# Shaping a minibinder against a DUF7793 protein

Our target is a DUF7793 domain-containing protein from Flavobacteriaceae, possibly just one domain of it. The site is a largely hydrophobic helical surface, bordered by loops and positively charged side chains.

Here is the target: MCRYFENDYSSYRLEGGILHVTYHNRIYIDLDAAIRIVDDRIALHEGRALPVLCDVRSVAGINKPARHYLAIEGSTLIRAVAFLVEPAVSEAMSQFYIRTSYPPIPTRSFKKKEEALKFLRPFVEGKDGLK

And here is our starting minibinder, 80 residues long: NSEEDKEMFEFLKESANKLNEEQAKFFIKFLIDSVEDPSDLDFVPILAGLLGYAKGKGILSEESTEELQKMLLAKYKKIQ

Predicted complex (target, then binder):
Amino acid sequence: MCRYFENDYSSYRLEGGILHVTYHNRIYIDLDAAIRIVDDRIALHEGRALPVLCDVRSVAGINKPARHYLAIEGSTLIRAVAFLVEPAVSEAMSQFYIRTSYPPIPTRSFKKKEEALKFLRPFVEGKDGLK
Amino acid sequence: NSEEDKEMFEFLKESANKLNEEQAKFFIKFLIDSVEDPSDLDFVPILAGLLGYAKGKGILSEESTEELQKMLLAKYKKIQ
């Protein structure tokens, strides 16, 4: 069964043990947005740690308080995160995020969804991943 | 420290070289928005250098460079 949820900032789809998060087009992420994004994601976990695919290609921007919140509190119940990025600007922003916010979980960015899914597959519960 | 600043500056230059003007304006505005408190003051000279680099390479027009320089100065004054 596929679970789906959407708020003002993002949509969420749980498929095959991977939680897909897609940010809405041209959304700007401040602290209030980050809190809502994380709270709504956590509800979908139903207490289980999951690998997460974050499609950030449409994000217009994100401020420092939001980046800090996403890196620390936003890592709750995440086994690993893969960012799906555009070849240039989203990649630059994601790498800047990784370099400056030090997320405590395995975090990588990918231009192609298939490679992102390959990275996340070991983290699916009941698989040969981090336990 | 100055070694970490050099590494950051090289990363930012490499990133900007991959961008057209619209993308570079967006990216640099995102970076300037990261200057929010006194602990970020060390990033200001790095961003000033990046703006000069991007202008010199033709990545940014003079108009875009001046707009972003004004934004950076405003951030700097706000957190002094």

At the outset, binder residues Met8, Phe11, Phe30, Leu31 and Phe43 gather around the target's Phe96. The binder's Leu19, Phe26 and Phe27 cover the target's Ala88, Val89, Ala92 and Met93, while polar side chains meet its Lys64 and Arg67.

All the structures and binding effects you'll meet are computed rather than measured, and they may be mistaken. Each mutant is made from the current lead, our best binder so far, and compared with it.

## The Phe96 patch and its surroundings

We begin with Leu19→Glu and Glu36→Gln, both in binder loops. Leu19 rests against the target's Ala88 and Val89, while Glu36 only grazes its Asn63, Lys64 and Pro65. The mutant underperforms in silico, and it cannot be placed reliably on the target. A charge facing hydrophobic side chains is a plausible cause, but we can't separate the two mutations.

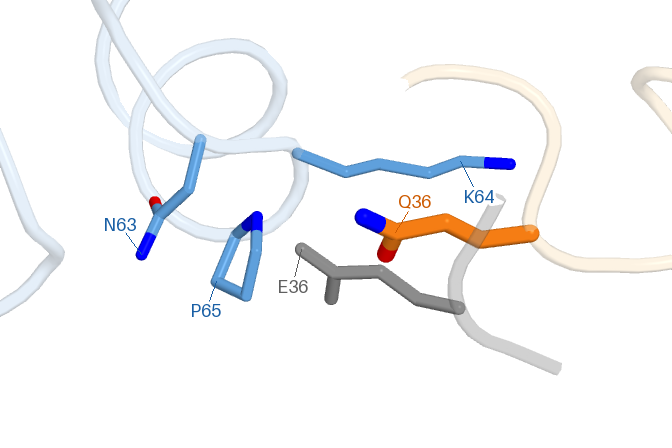
Glu36→Gln near target Asn63, Lys64 and Pro65, with the old side chain gray, the new one orange and target residues blue. In every panel, a dashed line is a polar contact in that particular model; the text follows the consensus of the predictions, so the two can differ.

Lys29→Ile changes a position in helix 2 that has no lasting contact with the target. Predicted affinity stays about the same. Isoleucine finds no partner either, which probably explains the indifference, and we keep the starting design.

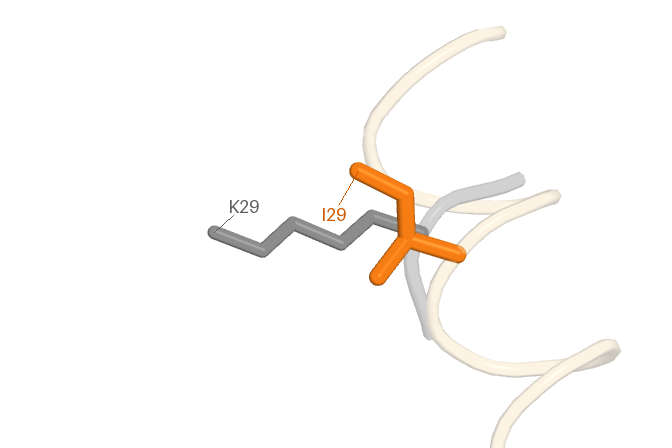
Lys29→Ile, with no target residue near enough to show.

Now take Met8→Lys with Asp37→Asn. Met8, in helix 1, leans on target Phe96, and Asp37, in a loop, forms a salt bridge with target Lys64. The pair is expected to reduce affinity, and no dependable binding arrangement emerges. Putting a charge beside an aromatic ring could be costly, and so could removing the salt bridge.

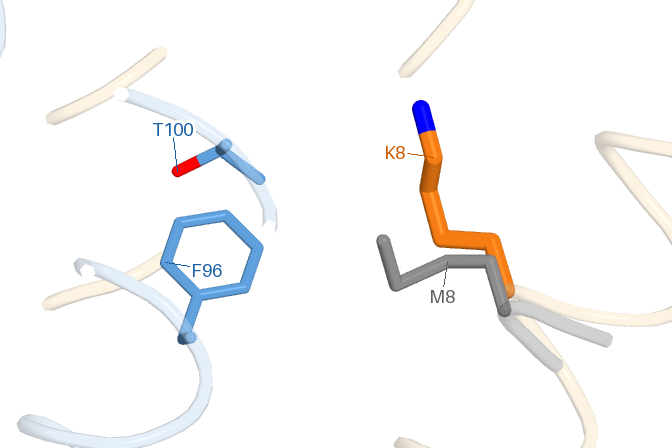
Met8→Lys beside target Phe96 and Thr100.

What about Phe11→Gly with Leu31→Gln? From helix 1, Phe11 lies across the target's Gln95, Phe96 and Arg99, and Leu31 meets that same Phe96 from helix 2. Predicted affinity decreases, and the binder's position becomes uncertain. Glycine has no side chain and glutamine is polar, so together they probably strip hydrophobic cover from this patch.

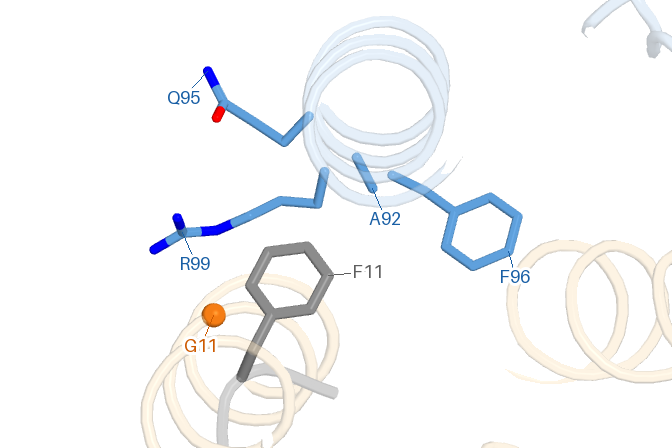
Phe11→Gly facing target Ala92, Gln95, Phe96 and Arg99.

In helix 3, Ser39→Glu replaces a serine that just brushes target Lys64. This mutant matches the current lead in silico and isn't kept. The glutamate does form a salt bridge with Lys64, but the binder's Asp37 and Asp40 already pair with that lysine, so another acid may add little.

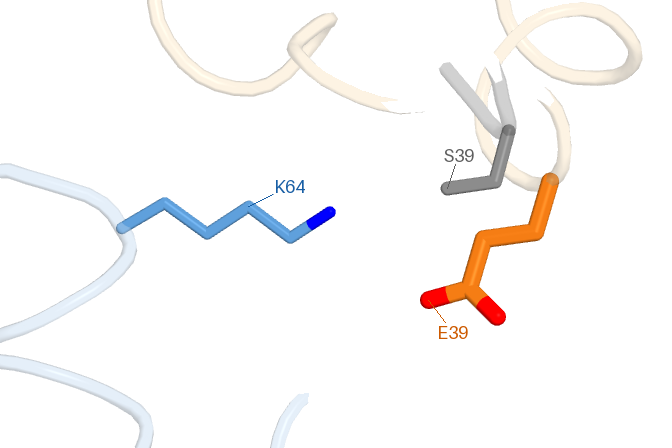
Ser39→Glu next to target Lys64.

Next we combine Gln23→Phe and Glu36→Arg. Gln23, in helix 2, lightly touches the target's Ala88 and Val89, and Glu36 skims its Lys64 and neighbors. The combination underperforms in silico, with no trustworthy placement. Arginine may be repelled by the lysine, or the new ring may crowd the interface.

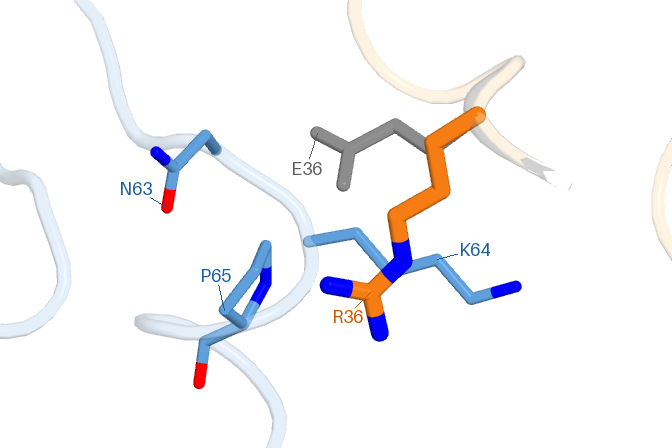
Glu36→Arg, overlaid on the earlier design's pose, near target Asn63, Lys64 and Pro65.

Leu19→Val shortens the side chain that sits against target Ala88 and Val89. Predicted affinity hardly moves, so leucine stays. Valine reaches only Ala88, and elsewhere binder Ser34 loses its hydrogen bond to target Arg67. The contacts don't explain why these losses cost so little.

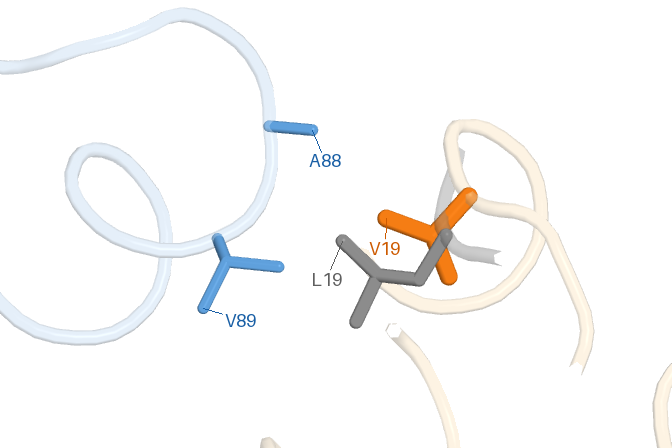
Leu19→Val beside target Ala88 and Val89.

Consider Phe11→Lys with Asp33→Glu. Phe11 covers the surface around target Phe96, while Asp33, in helix 2, has only a glancing contact with target Tyr28. These mutations are expected to reduce affinity, and the modelled complex is unreliable. The acid swap is conservative, so suspicion falls on trading a ring for a charge near target Arg99, though that remains an inference.

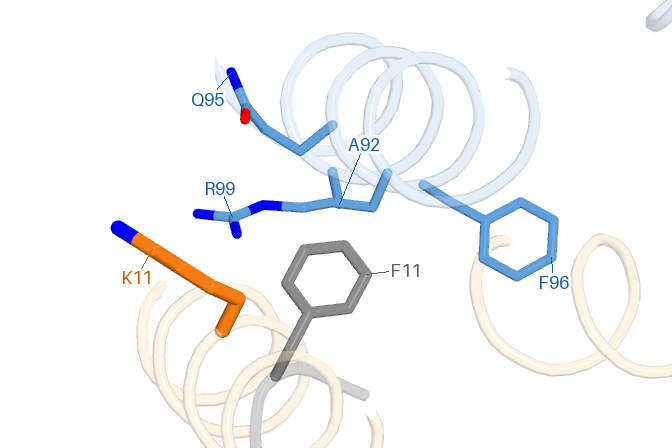
Phe11→Lys facing target Ala92, Gln95, Phe96 and Arg99.

Ser34→Asp alters the helix 2 residue that hydrogen-bonds to target Arg67. In silico it's a tie, and we retain serine. Aspartate makes a salt bridge with Arg67 and nestles against the target's Lys64 and Phe96. Perhaps the cost of pulling water away from its charge cancels those gains.

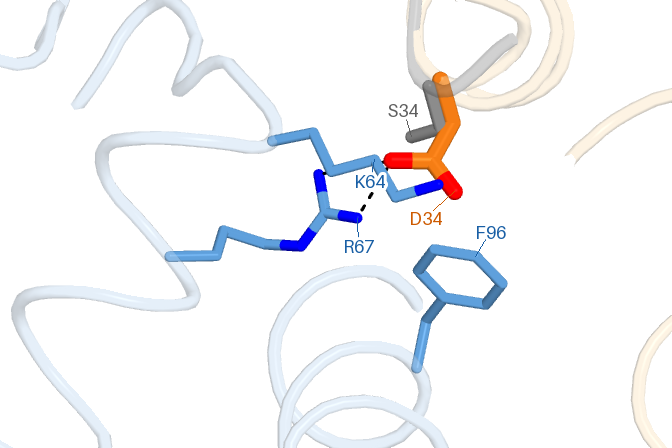
Ser34→Asp among target Lys64, Arg67 and Phe96.

With Phe11→Ile and Asp33→Phe, we again change the ring beside target Phe96 and the acid near target Tyr28. Predicted affinity decreases, and we get no clear picture of the complex. Isoleucine is hydrophobic but lacks a broad, flat face, so shape may matter at position 11. Remember, though, that each substitution there has come with a second mutation.

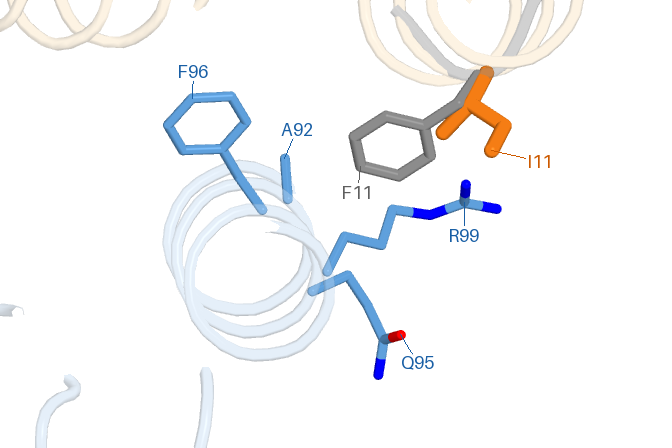
Phe11→Ile, overlaid on the earlier design's pose, with target Ala92, Gln95, Phe96 and Arg99.

## The surface around Ala88 and Val89

Phe27→Ile comes paired with Glu36→Ile. Phe27, in helix 2, lies on the target's Ala92 and Met93, and Glu36 sits at the fringe by its Lys64. This mutant underperforms in silico, leaving its docking in doubt. A smaller side chain could open a gap over Met93, although losing the acid might also contribute.

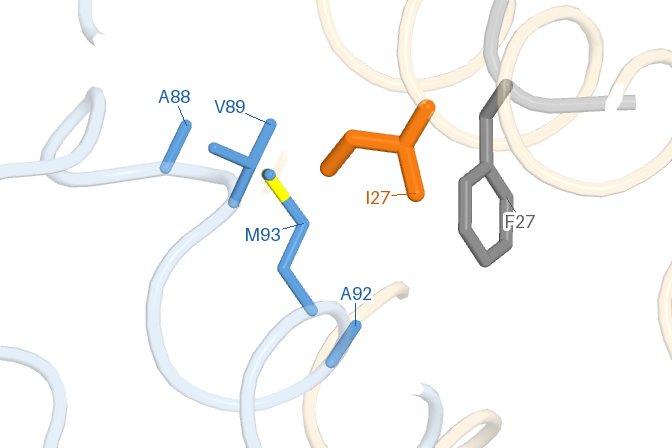
Phe27→Ile against target Ala88, Val89, Ala92 and Met93.

Leu19→Met takes us back to the loop leucine touching target Ala88 and Val89. Predicted affinity increases greatly, and this mutant becomes the current lead. Methionine touches those same residues, but other contacts shift: binder Phe11 gains target Ala92, while binder Phe26 loses target Ala60 and Met93. A longer, flexible, uncharged side chain may let the surfaces settle in a way that leucine, valine and glutamate don't. The contacts alone hardly explain so large a gain.

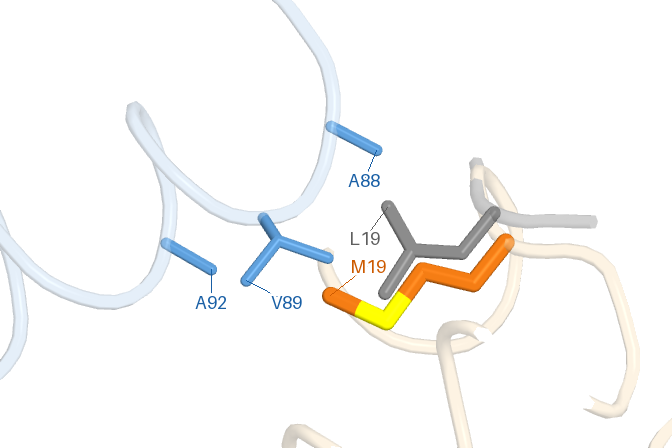
Leu19→Met beside target Ala88, Val89 and Ala92.

With Met19 in place, binder Gln23 now rests on target Val89, and we try Gln23→Ile. The mutation is expected to reduce affinity. Isoleucine still contacts Val89, but Met19 no longer does, suggesting that the branched side chain gets in its neighbor's way.

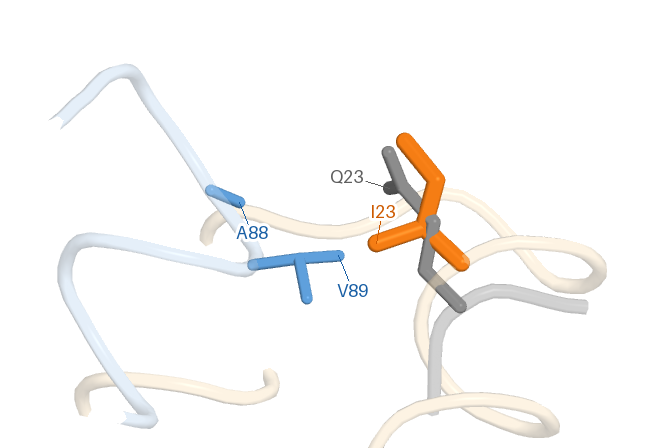
Gln23→Ile near target Ala88 and Val89.

Gln23→Glu changes that same contact with target Val89, keeping the shape and adding a charge. The mutant underperforms in silico. Glutamate stays against Val89, and binder Phe26 regains target Ala60. A charge is probably costly on this nonpolar surface, so glutamine may suit it by being both neutral and slender.

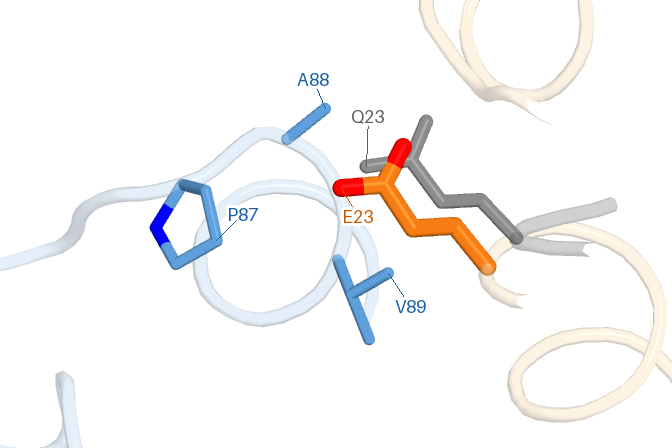
Gln23→Glu near target Pro87, Ala88 and Val89.

## The Ala60 loop and the helices behind the interface

Now we pair Phe26→Gln with Asp37→Glu. In the current lead, Phe26 of helix 2 touches target Val89, and Asp37 forms its salt bridge with target Lys64. The mutant outperforms the lead in silico, and both mutations carry forward.

Gln26 keeps the Val89 contact and hydrogen-bonds to the backbone of target Ala60. Glu37 has no stable partner, while binder Asp33 gains a hydrogen bond to target Tyr28. Loops often expose backbone groups that an amide can satisfy, which offers a likely explanation, though neither mutation is tested alone.

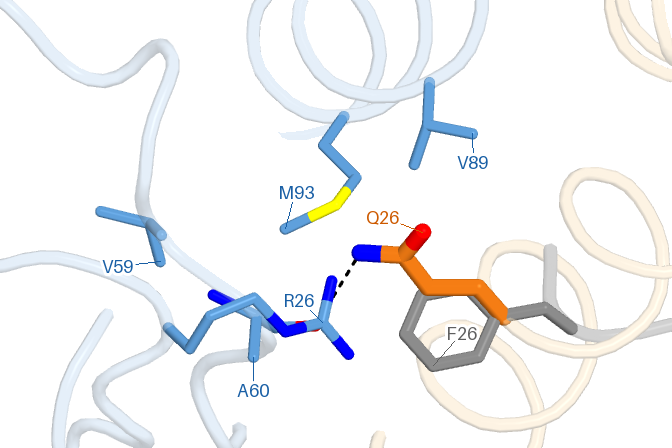
Phe26→Gln among target Arg26, Val59, Ala60, Val89 and Met93.

Over in helix 4, Tyr76→Lys replaces a residue with no persistent target contact. Predicted affinity is essentially unchanged, and tyrosine stays. Lysine doesn't engage the target either, so the interface presumably doesn't feel the swap.

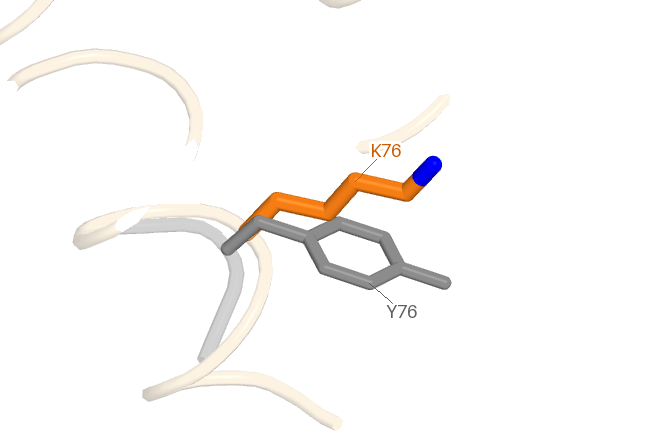
Tyr76→Lys, with no target residue close enough to draw.

Gln26→Trp puts a large ring in place of the amide that meets target Ala60 and Val89. Predicted affinity decreases sharply. Tryptophan lies against both residues, but the backbone hydrogen bond disappears, as does the one between binder Asp33 and target Tyr28. Taken with the earlier phenylalanine, this suggests that a well-placed polar group is worth more here than aromatic bulk.

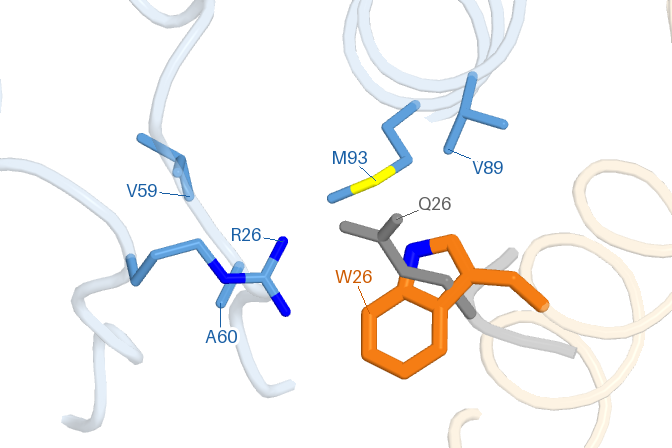
Gln26→Trp among target Arg26, Val59, Ala60, Val89 and Met93.

Ile32→Leu moves a side-chain branch at a helix 2 position with no regular target contact. It is expected to enhance affinity, and it gives us a new current lead. Leucine doesn't engage the target itself, yet binder Phe30 gains a backbone hydrogen bond to target Arg67, and binder Asp33 settles against target Asn63. Leucine favors helices more than isoleucine does, so it may help indirectly by adjusting how helix 2 sits.

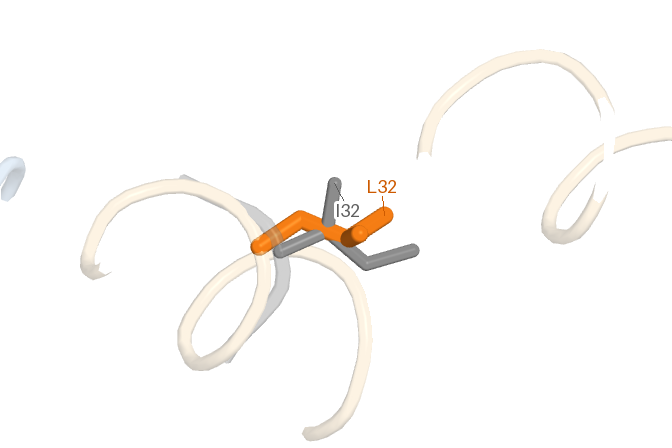
Ile32→Leu, with no target residue in drawing range.

Glu3→Gln and Leu73→Glu change helices 1 and 4, where neither residue holds a contact with the target. The mutant performs on a par with the current lead in silico and isn't adopted. Both new side chains also lack steady target partners, which is probably why little changes.

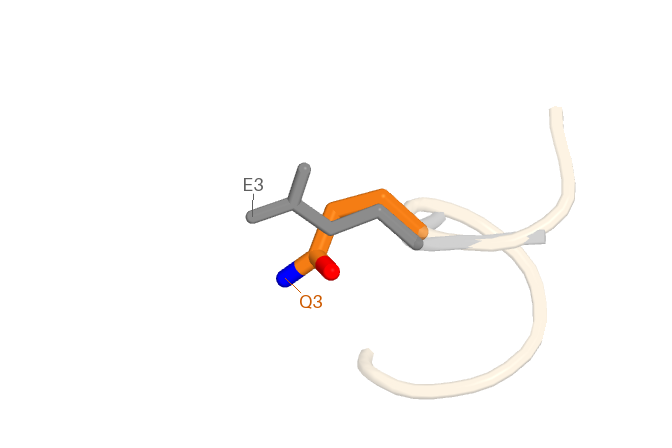
Glu3→Gln, with no target residue near enough to appear.

## The interface as a whole

Our best design is therefore the one carrying Leu19→Met, Phe26→Gln, Ile32→Leu and Asp37→Glu. It far outperforms the starting design in silico, and its interface is predicted with confidence.

Here is its sequence: NSEEDKEMFEFLKESANKMNEEQAKQFIKFLLDSVEEPSDLDFVPILAGLLGYAKGKGILSEESTEELQKMLLAKYKKIQ

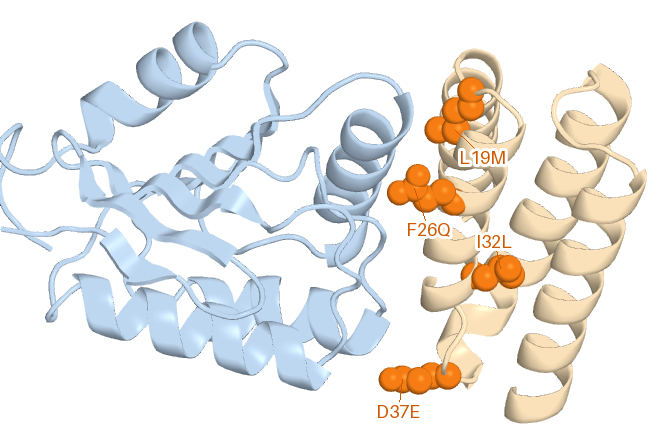
The final complex, with the target pale blue, the binder pale orange and side chains that differ from the start as orange spheres.

So what does this target want? The predictions favor a hydrophobic center, with binder Met8, Phe11, Phe30, Leu31 and Phe43 around target Phe96, and binder Phe27 over target Ala92 and Met93. Beside target Val89, they favor a flexible methionine at binder position 19 and a neutral glutamine at 23.

At the rim, they favor polar partners: binder Gln26 for the target's Ala60 backbone, Asp33 for its Tyr28, Ser34 for its Arg67 and Asp40 for its Lys64. Leucine at binder position 32 appears to support this face indirectly, while extra salt bridges bring no clear predicted gain.

They argue against a bulky ring at binder position 26, and against isoleucine or glutamate at 23. More tentatively, because the evidence comes from paired mutations, they also discourage shrinking the central aromatic side chains or putting charges into the hydrophobic contacts.